Student: The target is ScpB, a subunit of the SMC-Scp complex from Chloroflexota.

Target sequence: MPELPAEDAAADGLTPSLLEEPLTLPLLSTLESLLFVADEAVEPARLAQAVRRPVAEVNAALAQLRAEYESHNRGVRLQERNGKVQLVTNPAAAQAVEDFLSLDLTTKLSGPALETLAIIAYRQPVTRVQIEAVRGVDCSGMIRKLEQQGLVEEVGRLETPGRPILYGVTDLFLQHFGLTHLEELPALPEMDADSLRAVMALAEE

Starting minibinder: SDDDEEESSISKEQFEAFAKEFEVALKKAKKAGKHVFHVAGQLILAMLALYGGTEKQIKELLKKAEEIAQ

Folding the sequences together gives this model.
């Protein structure tokens, strides 16, 4: 006997309530799986396509998932930003996550990628061409790597022909470097005058 | 092609002075109850934004930060 819809036609003789399951645990669980494997923030429409459900139903499930993570104080949260959703770590675990990742993430990025990240952090919002002007080399691969690591994102578009992407750092960047906001980064003139350049000048005698 | 053109990074003497101040800053941060790796990361970004740096130099600073955090 097939276990397919022919059996469901006979199951129509049961009760309509068995066939009227609204949002089920499979949708919520499926969305969790999709969010878990996603390399980047995802539009709800993309999730809806994958599960073959209306976007409104997916948005309701995402709201439920967000509420469940918060009410149970889970280790992950559902971040919503610029119309996209992503699993992120719970801010209450930030110390442990940052301890675990700080050497790992930094050692996995090449020196050129870290230099690109530094330029974006200090000069955002900034286009790829502007970054390349500072670095003197093609940065497309490095920017893509930083996006894949969740450290850099599109924050807008420059209103010029071509509408090039403007890049900025993410909340994950702030968490990784222990910043509440970007202004906490060492000021470059302050570094030059008081800490780093002054010390380097003294080293020359 | 020639490494001279692509070596617009911090000089050896500049790096050694930076590394000394880096270590001092991290020891102060540890005493103040601040997260050593957060301060280390912030200072490395500042170095790279100002001067550039090599992967070897970055790894050396991170190793020093790890030793101080212990």
């Amino acid at each position: 006997m097939p276990e397919l819809p022919a059996e469901d036609a006979a199951a129509d003789g049961l009760t309509p309530s068995l066939l009227e399951e609204p949002l089920t645990l499979p949708l919520l669980s499926t969305l969790e799986s999709l969010l878990f494997v996603a390399d980047e923030a995802v539009e709800p429409a993309r999730l809806a396509q994958a599960v073959r459900r209306p976007v409104a139903e997916v948005n309701a499930a995402l709201a439920q998932l967000r509420a469940e993570y918060e009410s149970h104080n889970r280790g992950v949260r559902l971040q919503e930003r610029n119309g996209k959703v992503q699993l992120v770590t719970n801010p209450a675990a930030a110390q442990a996550v940052e301890d675990f990742l700080s050497l790992d993430l930094t050692t996995k990025l090449s020196g050129p990628a870290l230099e690109t990240l530094a330029i974006i952090a200090y000069r955002q919002p900034v286009t790829r061409v502007q970054i390349e002007a500072v670095r003197g080399v093609d940065c497309s691969g490095m920017i893509r790597k930083l996006e894949q690591q969740g450290l850099v994102e599109e924050v807008g578009r420059l209103e010029t022909p071509g509408r090039p992407i403007l890049y900025g750092v993410t909340d994950l960047f702030l968490q990784h470097f222990g910043l509440t906001h970007l202004e906490e980064l060492p000021a470059l003139p302050e570094m030059d005058a008081d800490s780093l350049r002054a010390v380097m000048a003294l080293a020359e005698e | 092609s020639d490494d001279d053109e692509e070596e617009s990074s911090i000089s050896k003497e500049q790096f050694e002075a930076f590394a000394k101040e880096f270590e001092v800053a991290l020891k102060k941060a540890k005493k103040a109850g601040k997260h050593v790796f957060h301060v280390a990361g912030q200072l490395i970004l500042a170095m790279l934004a100002l001067y550039g740096g090599t992967e070897k130099q970055i790894k050396e600073l991170l190793k020093k930060a790890e030793e101080i955090a212990q």

Tutor: Every structure and outcome here comes from computation, not measurement.

Student: What does Y51I do? In the binder's second helix, Y51 only grazes target D192 and L196.

Tutor: It is predicted to be tolerated, with no real gain, so the starting design stays the parent. Isoleucine reaches target V199, while elsewhere one contact forms and another goes.

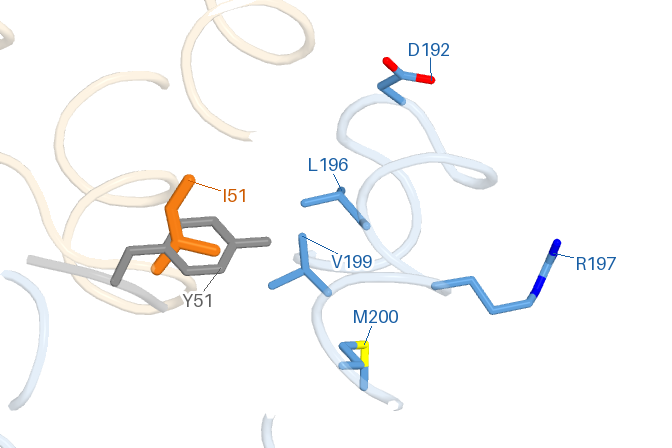
Y51I near target D192, L196 and V199, with the old side chain gray, the new one orange and target residues blue. Here and below, any dashes link polar atoms that lie close in one sampled model; the text counts only contacts that most of the models share.

Student: And F18W+A49S? F18, in the first helix, touches target L196; A49, in the second, meets target Y122 and L188.

Tutor: Computed binding goes down sharply, and no reliable pose emerges. Tryptophan may be too bulky, or serine too polar for its neighbors, but the pair leaves that open.

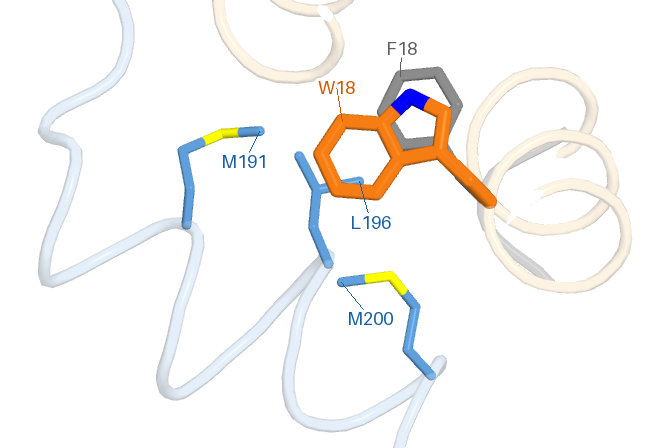
F18W overlaid on the parent's pose, near target M191, L196 and M200.

Student: What about H35N? This loop histidine lies against target Q95 and D99 and hydrogen-bonds to both.

Tutor: The mutant comes out ahead in the prediction and becomes the parent. Asparagine keeps only the bond to D99. A compact amide may fit more comfortably, though the contacts alone don't explain the gain.

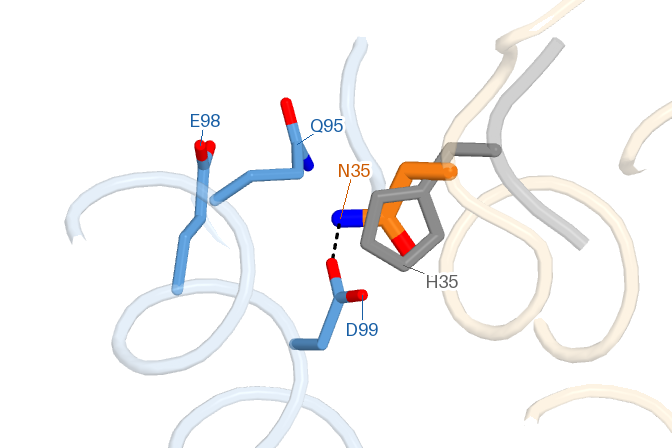
H35N beside target Q95, E98 and D99.

Student: How does L43Y+A46M fare? In the second helix, L43 touches target M200, and A46 only brushes target Y122, P186 and L188.

Tutor: It is expected to enhance affinity, and both swaps join the parent. Tyrosine rests on P186, and methionine on Y122 and P186. Larger side chains probably cover this nonpolar patch better, though neither swap can be credited alone.

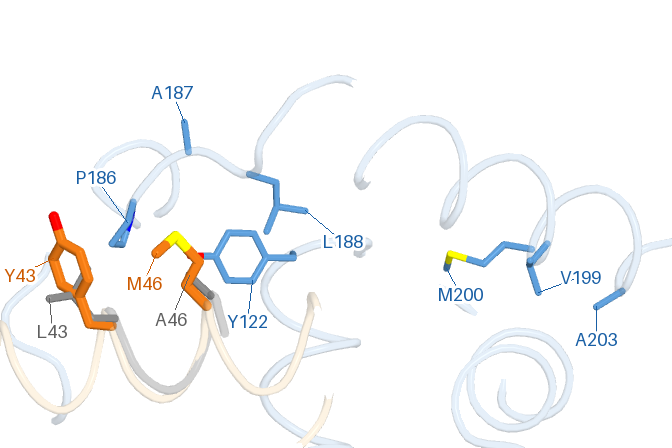
L43Y+A46M near target Y122, P186, L188 and M200.

Student: And L45F, in the same helix? L45 sits against target A118, F173 and F177.

Tutor: That is a much poorer predicted binder. Phenylalanine keeps those partners and adds target L114 and L117, but binder F37 loses target D99. The ring may be too large to seat without disturbing its surroundings.

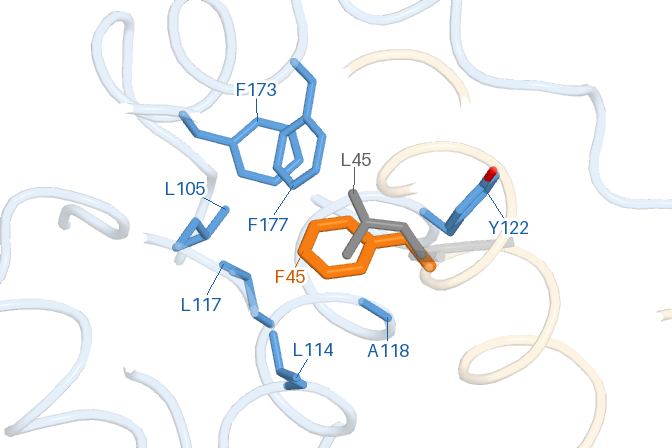
L45F among target L114, L117, A118, F173 and F177.

Student: What of L45G+L62D? Besides that same leucine, it changes L62, which touches target T106 from the third helix.

Tutor: It is predicted to be severely damaging, with no dependable pose. Glycine removes a hydrophobic side chain and tends to loosen helices, while aspartate puts a charge in leucine's place. Either could be responsible.

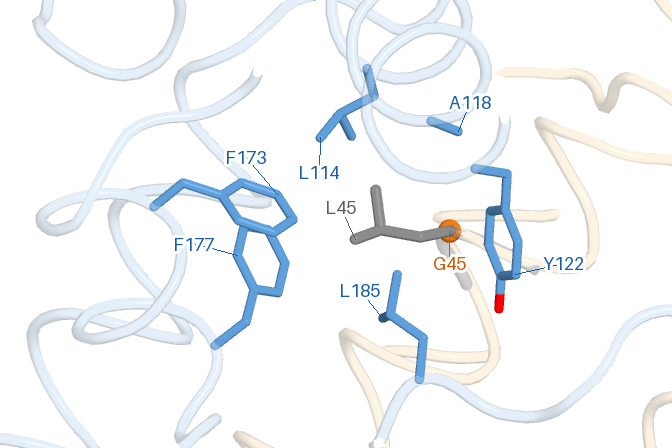
L45G overlaid on the parent's pose, near target A118, F173 and F177.

Student: How about N35D+F37W? N35 hydrogen-bonds to target D99, and F37, in the second helix, lies against target D99 and L103.

Tutor: It falls far behind in the prediction. Aspartate only skims target Q95, tryptophan finds no stable partner, and binder H38 loses its hydrogen bond to target S102. Repulsion from D99 and an oversized ring are both plausible causes.

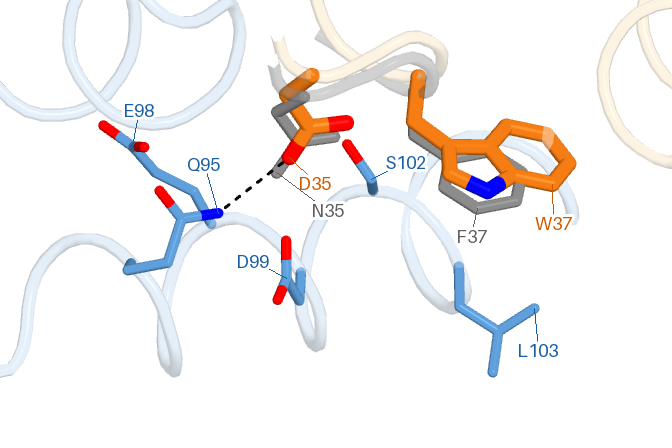
N35D+F37W near target Q95, D99, S102 and L103.

Student: And N35T+L48R? N35 has that bond to D99, while second-helix L48 touches target L114 and E115.

Tutor: Computed binding drops steeply. Threonine bonds to target Q95 and touches D99; arginine keeps leucine's partners and adds target G111. However, binder E55, I58 and L62 each lose a contact, suggesting that the third helix sits less snugly.

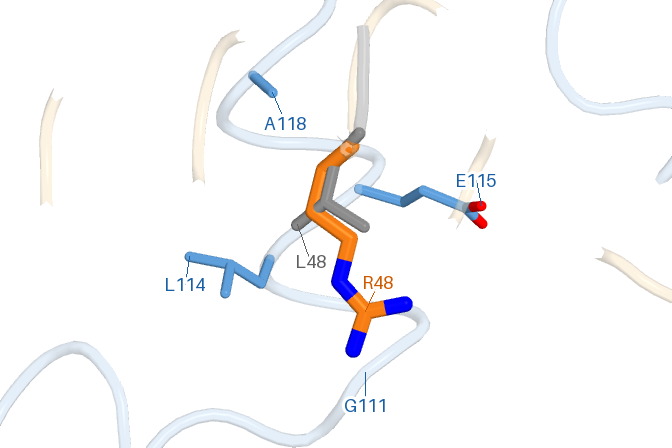
L48R beside target G111, L114 and E115.

Student: What does H38L do? From the second helix, H38 meets target E98, F177 and G178 and hydrogen-bonds to S102.

Tutor: It is expected to reduce affinity greatly. Leucine retains F177 and G178 but loses the polar partners, and binder F37 and I58 lose contacts too. This spot seems to need polarity as well as packing.

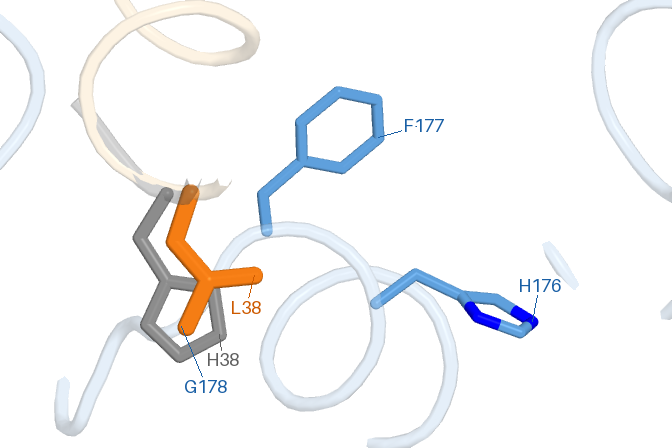
H38L near target H176, F177 and G178, with the parent overlaid on the mutant's pose.

Student: What about L45V+E55Q? L45 has its hydrophobic patch; third-helix E55 touches target S110 and G111 and bonds to the G111 backbone.

Tutor: The pair is predicted to be very damaging, and its placement is uncertain. Valine may be too short for the patch, and glutamine may be a weaker backbone partner than glutamate.

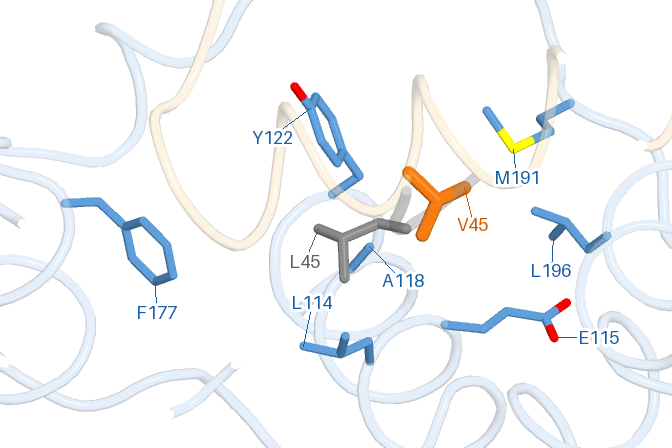
L45V near target L114, A118 and F177.

Student: And E55Y+I58T? E55 holds that target loop, while I58, a turn along the helix, touches target L114.

Tutor: This mutant is a far poorer predicted binder. Tyrosine makes no lasting contact, and threonine only grazes target T106 and L114. The lost hydrogen bond, the thinner hydrophobic packing or both could account for it.

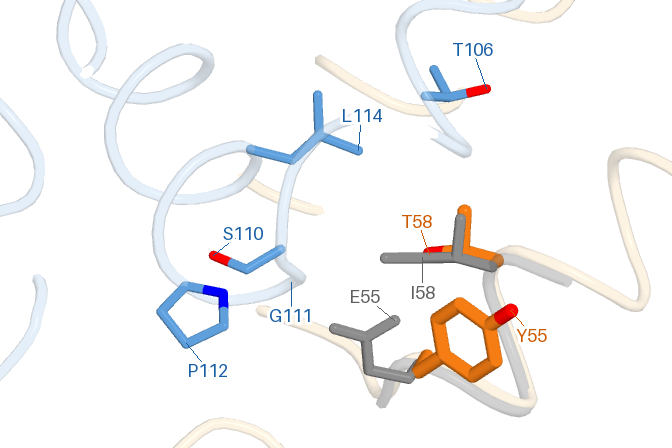
E55Y+I58T near target T106, S110, G111 and L114.

Student: How does Q42V fare? In the second helix, Q42 bonds to the backbone of target F177 and touches L179, L185 and P186.

Tutor: Computed binding goes down a long way. Valine keeps only P186, and the pose shifts: binder L50 leaves target D192, while binder E21 forms a salt bridge with target R197. That apparently cannot replace glutamine's reach and backbone bond.

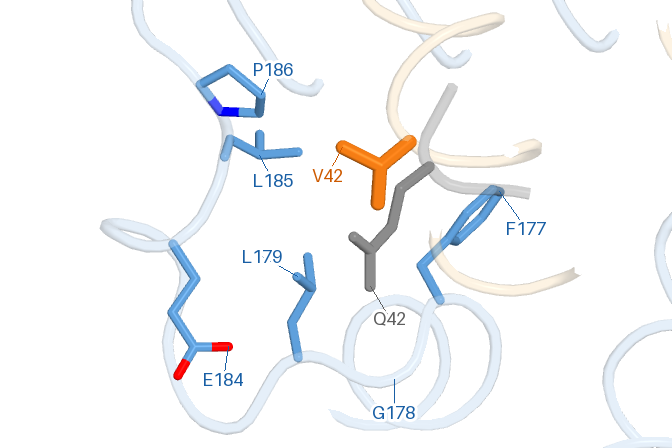
Q42V near target F177, L179, L185 and P186.

Student: What of L48E+G53D? L48 touches target L114 and E115, and G53, in a binder loop, just brushes E115.

Tutor: It comes out far behind in the prediction, without a trustworthy pose. New negative charges near E115 would probably be repelled.

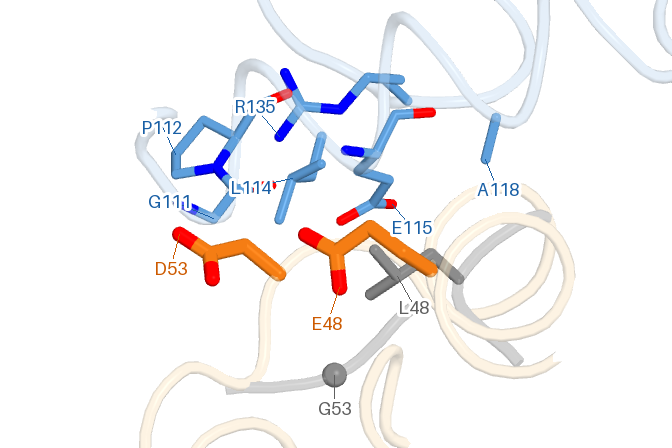
L48E+G53D overlaid on the parent's pose, near target L114, E115 and R135.

Student: And L48D+E55D, changing the leucine against target L114 and E115 and the glutamate against target S110 and G111?

Tutor: Predicted affinity falls sharply. Binder D48 touches only E115, and D55 keeps the G111 backbone bond but loses the packing. Aspartate may be too short at either site, and at 48 it faces a like charge.

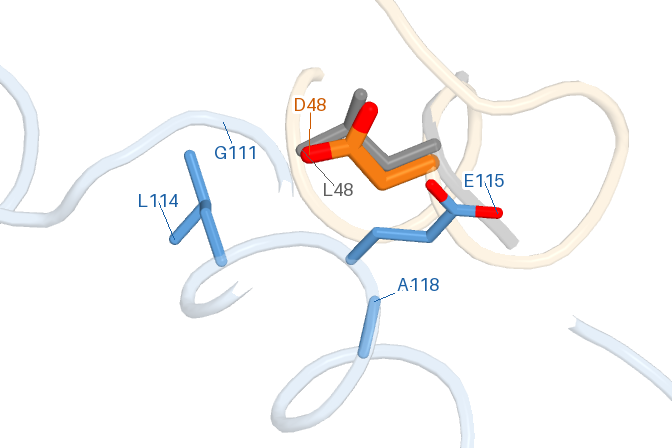
L48D beside target G111, L114 and E115.

Student: What about G41A+L50Y, in the second helix? G41 scarcely reaches target F177; L50 lies against target L188, P189 and D192.

Tutor: It is predicted to be damaging, though less severely. Alanine now meets F177, and tyrosine keeps L188 but trades P189 and D192 for target Y122. That trade may be unfavorable, or the added methyl may crowd F177.

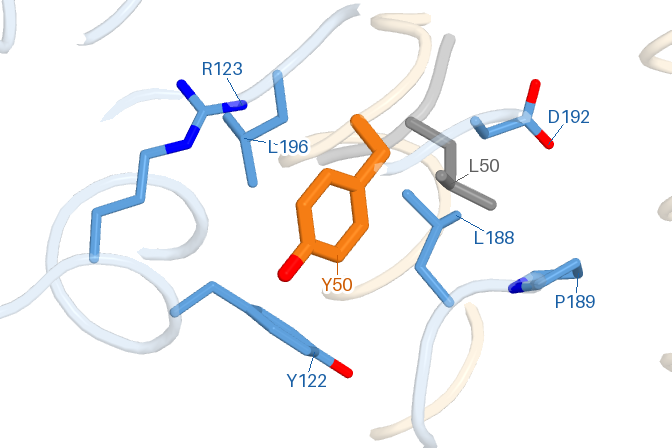
L50Y near target Y122, L188, P189 and D192.

Student: And M46W? The parent's methionine touches target Y122 and P186.

Tutor: Computed binding is about level, so methionine stays. Tryptophan has the same partners, suggesting room for extra bulk but no reward for it.

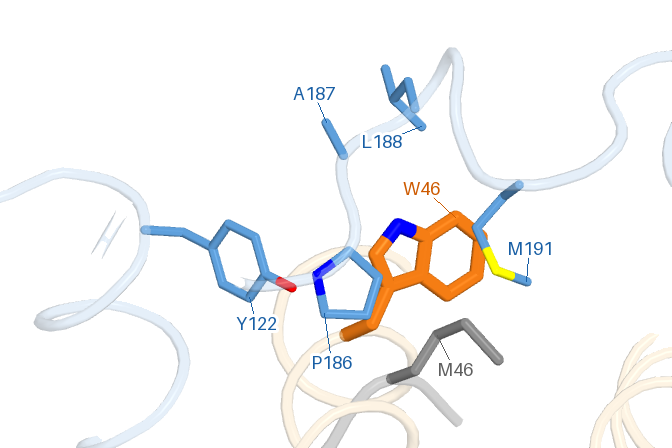
M46W near target Y122, P186 and L188.

Student: How about H38M+L45M? H38 meets target E98, S102, F177 and G178, and L45 meets target A118, F173 and F177.

Tutor: It is expected to reduce affinity substantially. Binder M38 preserves the packing but lacks the S102 bond, and M45 exchanges F173 for target L114. The missing bond echoes H38L, though either swap could contribute.

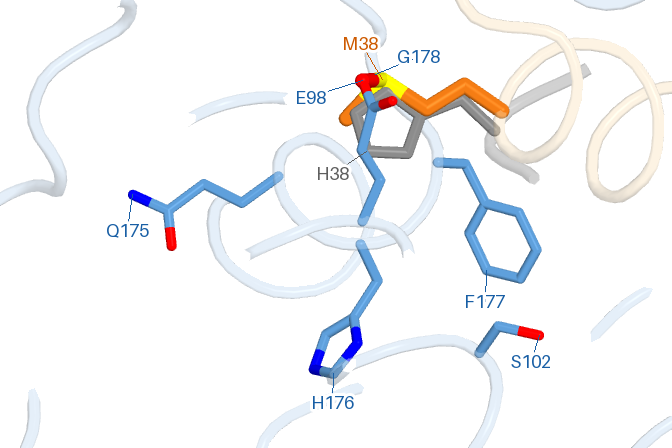
H38M near target E98, S102, F177 and G178.

Student: Which design is best overall?

Tutor: The parent carrying H35N+L43Y+A46M, a far better predicted binder than the start, with a confidently modelled interface.

Its sequence: SDDDEEESSISKEQFEAFAKEFEVALKKAKKAGKNVFHVAGQYILMMLALYGGTEKQIKELLKKAEEIAQ

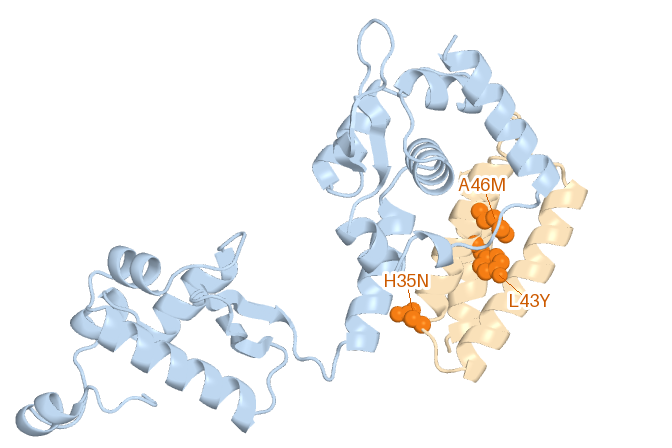
The final complex, with the target pale blue, the binder pale orange and the side chains from H35N+L43Y+A46M as orange spheres.

Student: So what does this target want from a binder?

Tutor: The predictions favor a second helix with closely fitted hydrophobic side chains: leucine at 45 against target A118, F173 and F177, and probably leucine at 48 against target L114. Tyrosine at 43 together with methionine at 46 suits the patch around target Y122 and P186, and tryptophan also serves at 46.

They also favor specific polar partners: binder N35 for target D99, binder H38 for target S102, and binder Q42 for the target's F177 backbone. Binder E55 at the target's G111 backbone, and the binder's nonpolar F37, A49, L50, I58 and L62, look worth keeping, though that evidence comes only from paired swaps.

They disfavor resizing position 45, putting nonpolar residues at 38 or 42, and probably adding acids beside target D99 or E115. Extra contacts alone don't ensure better predicted binding.